Target, a TPD1 protein homolog 1-like from Mesangiospermae: MAATLYVLGLLLLIAFSQDVARAEGRALLQNGACTYEDITISNGVTGKHPSGIPIYSVVILNECDFPCNISNIRLRCGWFTSATLINPNGFRRLQYDDCLVNNGRPLLPGIAVSFHYTAQFLNPLSVSSADISC

Starting nanobody (VHH): QVQLVESGGGSVQAGGSLRLSCAASGVISGLESMGWFRQAPGKQREFVAAILLIVDKPYYADSVKGRFTITRDNAKNTMYLQMDSLKPEDTAVYYCNAADTPNIRGLDGYWGQGTQVTVSS

Predicted structure:
């Protein structure tokens, strides 16, 4: 219980810190460039499978306000597992700690990839790399 | 083809409420997002709210968070925007949008004709 609250608190602080840093960085950049930090990930429990296993919902979104395409998005995902299938064109694990988003295709500003996964515990996800084209 | 029909617009005094409706018809099984955009005279169209249909997750523009609520009724294929605590700055034509791709701030997809919302001081 305490570890779960600590993790949720840390995730909130990281997300808040990233939002502030993103806004400040954009205000300082004259060309209005985006970074892969403008990819946001929502990952949390939203339901329960009839078997009792939690259902998590994931949204991976390009929140850049400038017209930058963000492609070849890779996530740190550890040993990502799901008891139910996920559309591999949207999200799949390539190898340990290396998951591919949108089959490498660009996410335009305001476009998301979304899916469910089922697992006993949350599988942490974070951006490891991406290509940015403005 | 997807057709979107908005209703519920009108005039209201500041602090009042309105509920907008957007009924979707046609080939709707492939839709992955629905949302609301608005355009005030002389301004660019701006995002108001959206819902990602696969994950049933709403998103809101900062200017409307806590005041507007987006919901849907899957049986009627209808999306709603409950607008509370309305301000004169909310005066605009409100457009319903739906798309085959999860689209929060993009302009692609299908559009309704718009419904006028006027908020007087």
């Amino acid at each position: 219980m305490a570890a779960t609250l600590y993790v949720l608190g840390l995730l909130l602080l990281i997300a808040f810190s990233q939002d502030v840093a993103r806004a400040e960085g954009r205000a300082l950049l004259q060309n209005g460039a985006c970074t892969y930090e403008d990819i946001t990930i929502s990952n949390g429990v939203t339901g329960k499978h009839p078997s009792g296993i939690p259902i998590y919902s994931v949204v991976i979104l390009n929140e850049c306000d400038f017209p930058c395409n963000i492609s070849n998005i890779r996530l740190r995902c550890g040993w990502f597992t799901s008891a139910t299938l996920i559309n591999p064109n949207g999200f799949r694990r390539l190898q340990y700690d290396d998951c591919l988003v949108n089959n490498g295709r660009p996410l335009l500003p305001g476009i998301a990839v979304s899916f469910h996964y089922t697992a006993q515990f949350l599988n942490p996800l974070s951006v490891s790399s991406a290509d940015i084209s403005c | 083809q997807v057709q979107l029909v908005e209703s519920g617009g009108g005039s209201v005094q500041a602090g009042g409420s309105l509920r907008l409706s957007c009924a979707a018809s046609g080939v709707i099984s492939g839709l992955e997002s629905m949302g609301w955009f608005r355009q005030a005279p002389g301004k660019q169209r701006e995002f108001v709210a959206a819902i990602l249909l696969i994950v049933d997750k709403p998103y809101y523009a900062d200017s409307v968070k806590g005041r507007f609520t987006i919901t849907r009724d899957n049986a009627k294929n209808t999306m709603y925007l409950q607008m509370d605590s309305l301000k004169p700055e909310d005066t605009a034509v409100y457009y319903c949008n739906a798309a085959d791709t999860p689209n929060i701030r993009g302009l692609d997809g299908y559009w309704g004709q718009g419904t006028q919302v006027t908020v007087s001081s």

The site lay mostly on the target's strands, where hydrophobic V59, L61, I111 and A112 sat among polar S42, S57, S114 and H116, with E63 in an adjoining loop. Residues are numbered sequentially along each chain, not by an antibody scheme, and belong to the nanobody unless assigned to the target. Every structure and binding outcome here was predicted by computation rather than measured.

CDR2 initially rested against target S57, V59, L61 and S114, while CDR3 paired its backbone with target G110 and A112. Each design made one or two swaps in the incumbent, the best design up to that point.

## Design 1: positions 52 and 57

L52→T + K57→R, both in CDR2, was predicted to be severely damaging. L52 had leaned on target V59, while K57 only grazed target S42 and V59. The variant had no reliable placement on the target, so its contacts could not be read. Threonine is shorter and more polar than leucine and may have covered the target valine poorly, although the arginine could also have contributed. The starting design remained the incumbent.

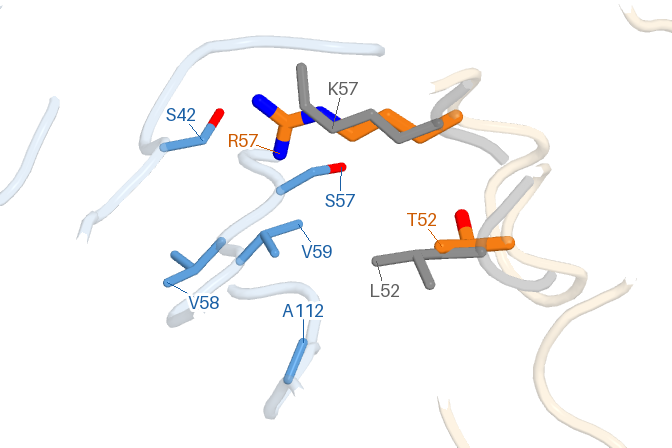
L52→T + K57→R laid onto the earlier pose near target S42, S57 and V59, with old side chains gray, new ones orange and target residues blue. Dashes in these pictures mark polar contacts in a single prediction; the text counts only contacts that most of the models share.

## Design 2: positions 52 and 104

L52→V + I104→L came out far behind the start in the prediction. In CDR3, I104 had pressed against target L61 and shared a backbone hydrogen bond with target G110. No dependable pose emerged after the swaps. Both kept hydrophobic character, which suggests that shape mattered: valine has less reach toward target V59, and leucine branches farther from the backbone than isoleucine does.

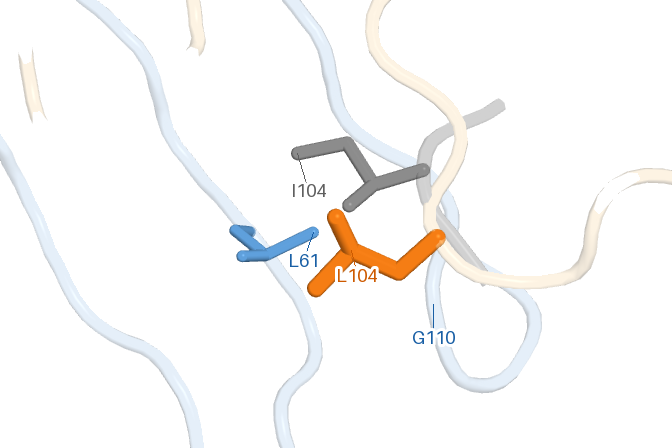
I104→L beside target L61 and G110.

## Design 3: position 59

The single CDR2 swap Y59→T greatly underperformed the start in silico. The tyrosine had lain against target L61, and with threonine the nanobody could not be placed with confidence. An aromatic ring offers a broad surface to a leucine, and the small threonine probably could not supply the same cover.

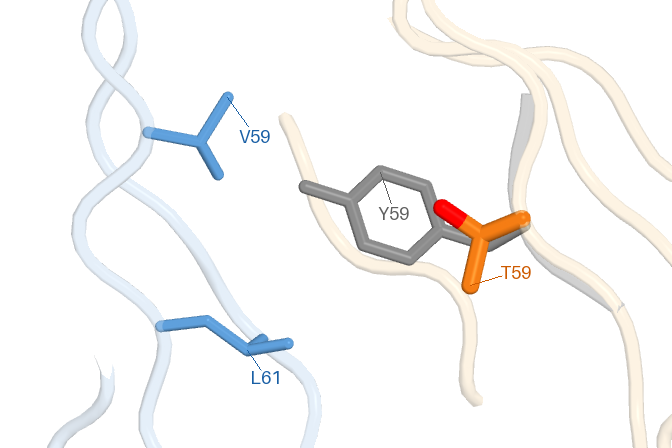
Y59→T laid onto the earlier pose, with target V59 and L61.

## Design 4: positions 55 and 103

V55→I + N103→W was far inferior to the start by the score. V55 in CDR2 had touched target S57 and S114, and N103 in CDR3 had rested on target I111. The new arrangement was uncertain. Both swaps added bulk, tryptophan especially, so crowding is plausible, but it cannot be assigned to either position.

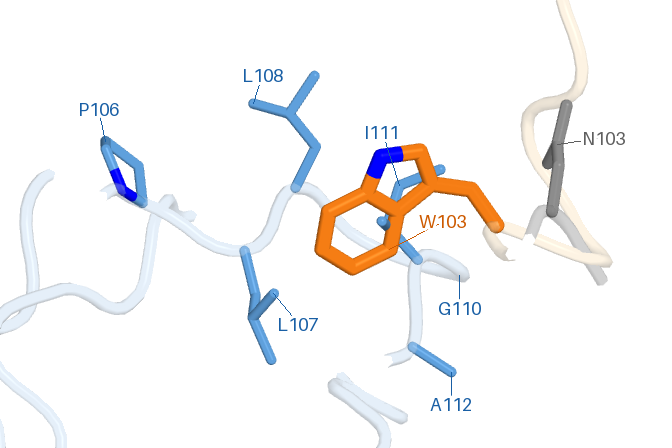
N103→W superposed on the earlier pose, near target L108, G110, I111 and A112.

## Design 5: positions 104 and 105

The neighbouring CDR3 swaps I104→Y + R105→N were predicted to be highly damaging. R105 had lain along target E63, hydrogen-bonded to its backbone and formed a salt bridge with target D65. The variant gave no trustworthy complex. Asparagine lacks the length and charge that suit arginine to an acidic patch, and tyrosine may have been too large for the place I104 held beside target L61.

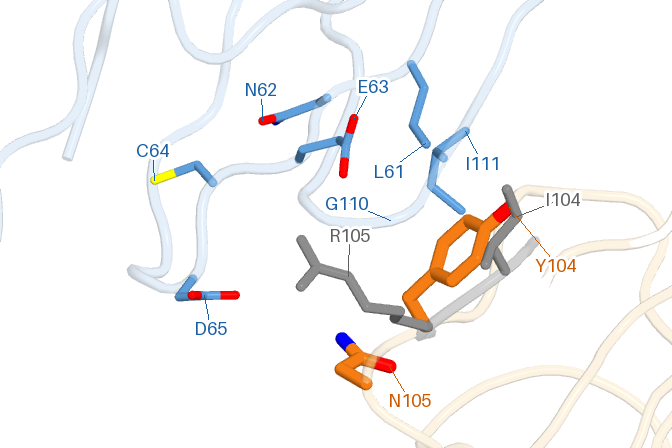
I104→Y + R105→N laid onto the earlier pose, with target L61, E63, D65 and G110.

## Design 6: positions 30 and 102

With G30→D + P102→G, the nanobody fell far behind the start in the prediction. G30 in CDR1 had made no lasting contact, whereas P102 had sat against target A112, their backbones joined by a hydrogen bond. No clear pose survived. Trading rigid proline for flexible glycine may have loosened CDR3, though aspartate could also have disturbed CDR1.

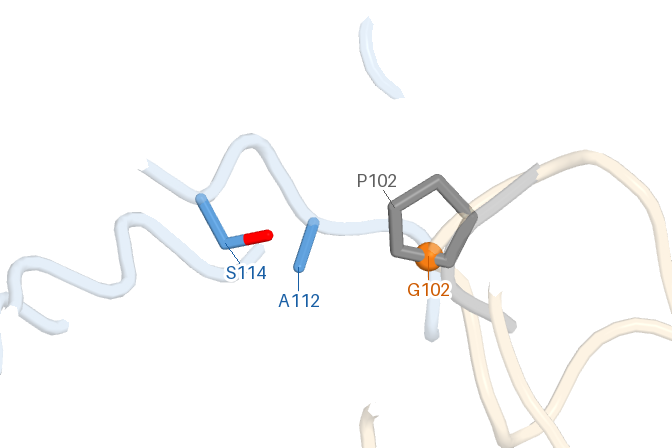
P102→G placed on the earlier pose, beside target A112 and S114.

## Design 7: positions 55 and 105

V55→I + R105→N underperformed heavily in silico, leaving the start as incumbent. The variant's placement was too uncertain to show what became of V55's contacts with the target serines or R105's with the acidic patch. Both swaps had appeared in earlier losing pairs, but neither had been tested alone, so their separate costs stayed unknown.

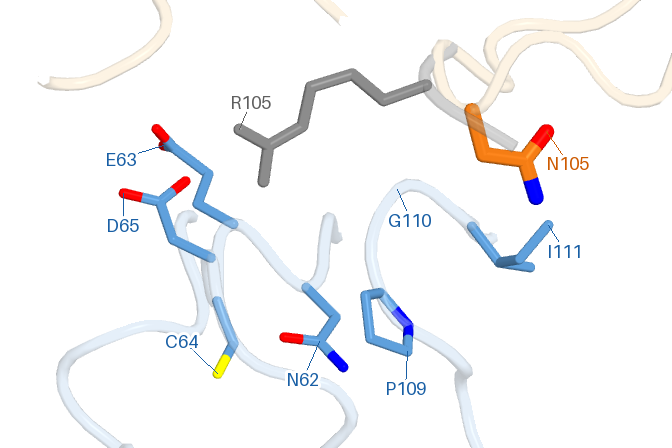
R105→N with target E63, D65, P109 and G110.

## Design 8: positions 54 and 55

I54→V + V55→M in CDR2 was predicted to be strongly advantageous and became the incumbent. I54 had made a backbone hydrogen bond to target H116, whereas V54 rested on target S114. Where V55 had met target S57 and S114, M55 spread across target S42, T46, S57, V58 and V59. Methionine's long, flexible, unbranched side chain plausibly reached surface that valine could not, although the gain belongs to the pair.

Contacts shifted elsewhere too. K57 settled against target S42, Y59 against target E63 and I104 against target G110. L52 drew back from target V59, and R105 lost its packing and hydrogen bond with target E63.

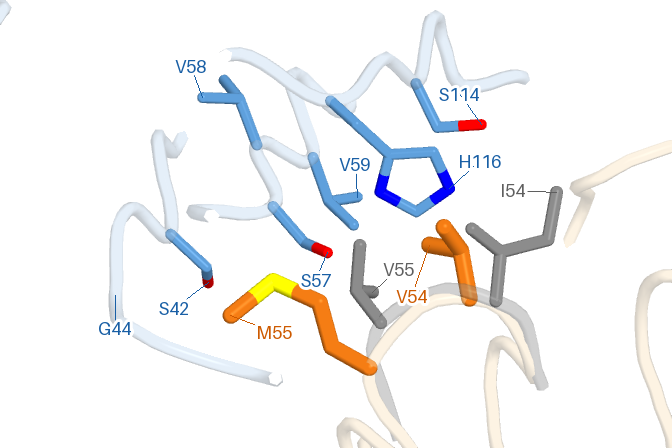
I54→V + V55→M, with the old binder laid onto the new pose, near target S42, S57, V59, S114 and H116.

## Design 9: positions 103 and 105

N103→F + R105→T was greatly inferior by the score to the new incumbent. There, N103 touched target I111, while R105 lay on target P109 and G110 and hydrogen-bonded to the proline's backbone. The variant could not be positioned reliably. Phenylalanine might seem a natural partner for an isoleucine, but its ring may not have fitted, or threonine may have been too short to replace arginine.

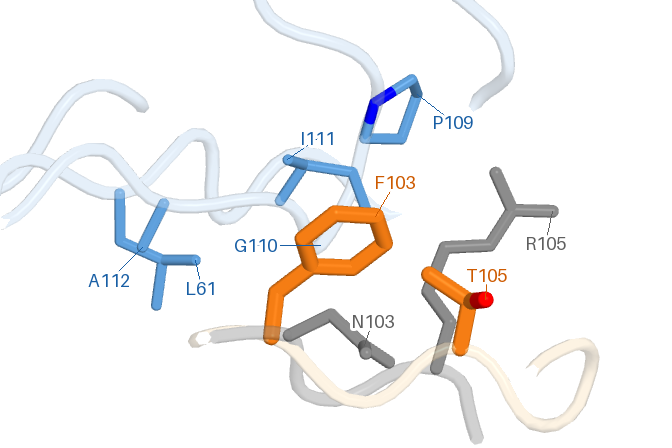
N103→F + R105→T laid onto the earlier pose, with target P109, G110 and I111.

## Design 10: positions 104 and 107

I104→V + L107→I in CDR3 came out far behind the incumbent in the prediction. I104 had contacted target L61 and G110, and L107 had only brushed target I111. No convincing pose was found afterward. Removing one carbon at position 104 may have left a gap, but the contacts do not fully explain so large a loss from such mild swaps.

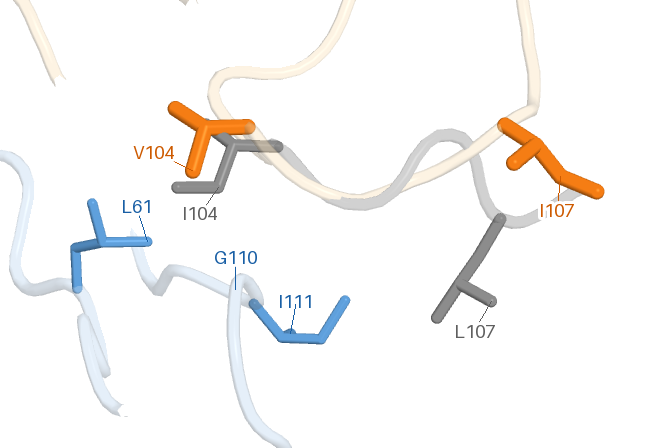
I104→V + L107→I beside target L61, G110 and I111.

## Design 11: position 32

E32→N in CDR1 underperformed the incumbent in silico and was not kept. Neither glutamate nor asparagine made steady contact with the target, and R105 even gained a hydrogen bond to the backbone of target C64. The swap removed a negative charge, but the contacts leave the decline unexplained.

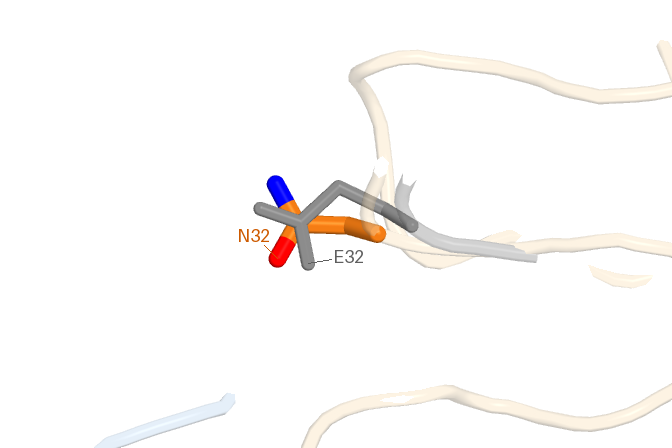
E32→N, with no target residue close enough to be drawn.

## Design 12: positions 105 and 107

R105→F + L107→N was predicted to be very damaging relative to the incumbent. The complex became too uncertain to interpret. A phenylalanine side chain cannot donate a hydrogen bond as R105 had to the backbone of target P109, and asparagine put a polar group where leucine had skimmed target I111. Either change could have unsettled CDR3.

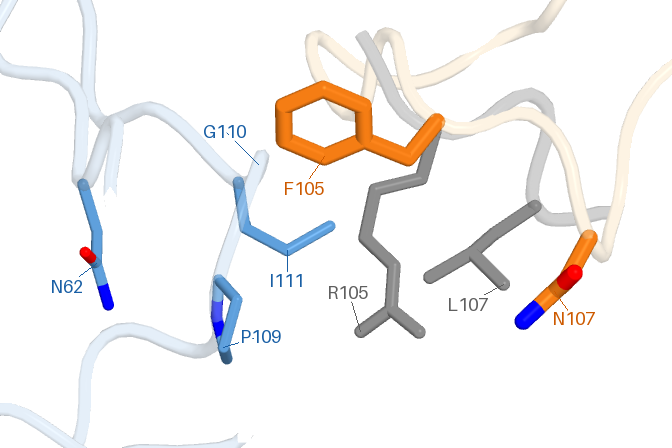
R105→F + L107→N superposed on the earlier pose, with target N62, P109, G110 and I111.

## Design 13: positions 59 and 104

By the score, Y59→F + I104→Y was far inferior to the incumbent. Y59 had contacted target L61 and E63, and I104 had met the same leucine from CDR3. The variant had no credible pose. Position 59 lost only a hydroxyl, while position 104 gained a whole ring, as in design 5. That makes crowding at 104 a reasonable suspicion, without clearing the phenylalanine.

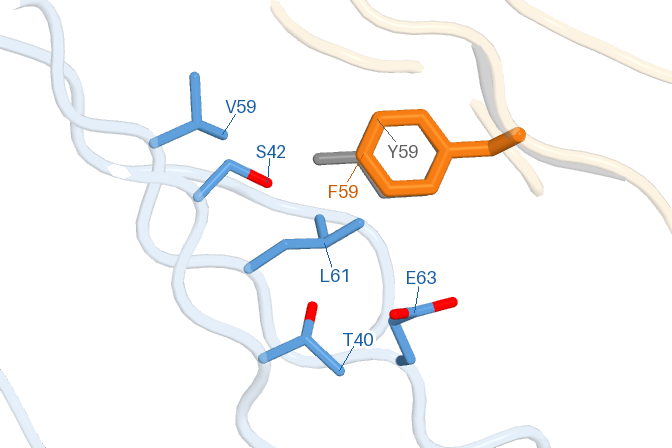
Y59→F laid onto the earlier pose, near target S42, V59, L61 and E63.

## Design 14: position 52

L52→I outperformed the incumbent in silico and was carried forward with V54 and M55. The leucine had made only glancing contact with target V59 and A112, whereas isoleucine sat against target V59. V54 gained packing and a backbone hydrogen bond with target S57, P102 reached target S114, and M55 lost touch with target V58.

Isoleucine keeps leucine's size but branches nearer the backbone, which apparently suited this spot. Threonine and valine share that branching and may have been too small, though they were tried with other swaps in a different incumbent.

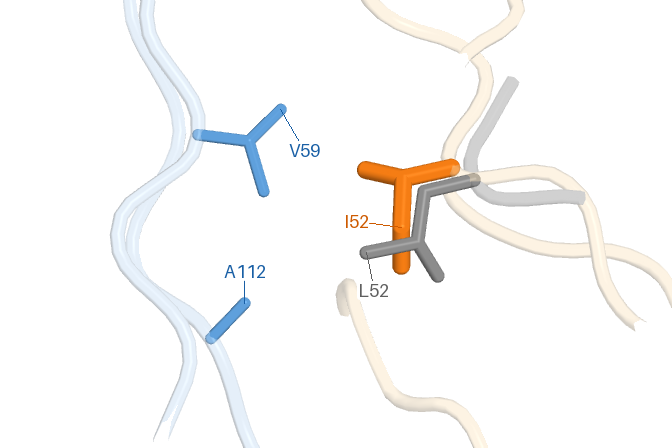
L52→I beside target V59 and A112.

## Design 15: positions 54 and 99

V54→I + A99→S came out ahead in the prediction and became the incumbent. V54 had touched target S57, S114 and H116. The restored isoleucine kept those contacts and added target F115, but lacked the backbone hydrogen bond to target S57. Position 99 in CDR3 had no steady target contact as either alanine or serine. The extra carbon at 54 may have filled the interface better, although an indirect effect of the serine cannot be excluded.

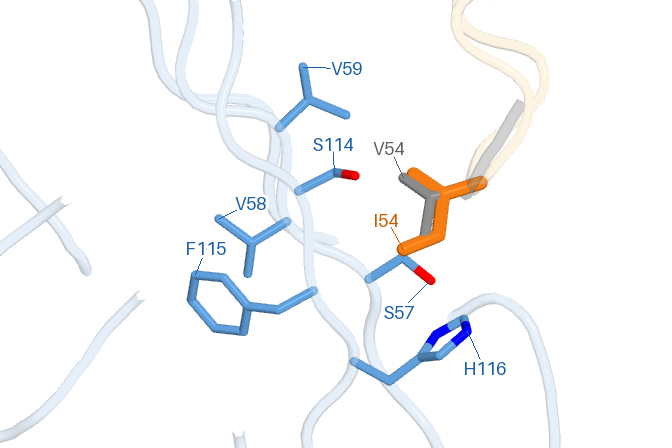
V54→I with target S57, S114, F115 and H116.

## The resulting nanobody

Design 15 was the best overall, far superior to the start by the score, and its interface was predicted with confidence. Because position 54 had returned to isoleucine, its net swaps were L52→I + V55→M + A99→S.

Final sequence: QVQLVESGGGSVQAGGSLRLSCAASGVISGLESMGWFRQAPGKQREFVAAIILIMDKPYYADSVKGRFTITRDNAKNTMYLQMDSLKPEDTAVYYCNASDTPNIRGLDGYWGQGTQVTVSS

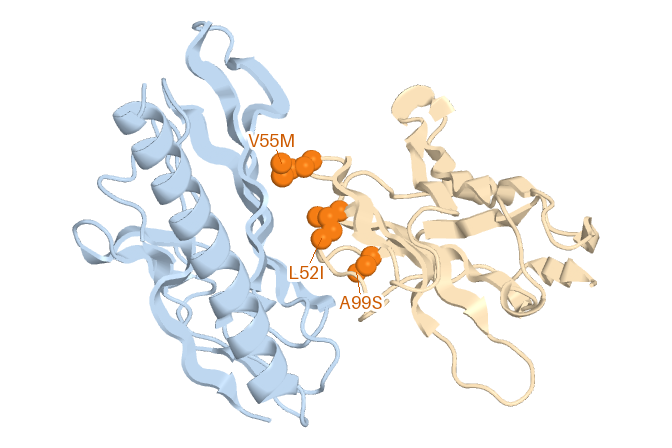
The whole final complex, with the target pale blue, the binder pale orange and the side chains of L52→I + V55→M + A99→S as orange spheres.

In CDR2, the predictions favored hydrophobic side chains fitted to the target's strands: isoleucine at 52 on target V59, isoleucine at 54 against target S57 and S114 to H116, and a long, flexible methionine at 55 across target S42, S57 and V59. K57 also met target S42, and an aromatic tyrosine at 59 covered target L61 and E63. Of these preferences, only those at 52 and 59 were isolated by single swaps.

In CDR3, they favored keeping the original contact residues. Rigid P102 and branched I104 held backbone hydrogen bonds to target A112 and G110, with I104 also on target L61, while N103, R105 and L107 gathered around target I111. Every design that altered one of these five fared far worse, though always with two swaps at once. The predictions therefore argued against aromatic rings at 103 to 105, glycine at 102, reshaping 104, shortening 52, 59 or 105, and replacing E32 with asparagine, even though that residue made no steady contact with the target.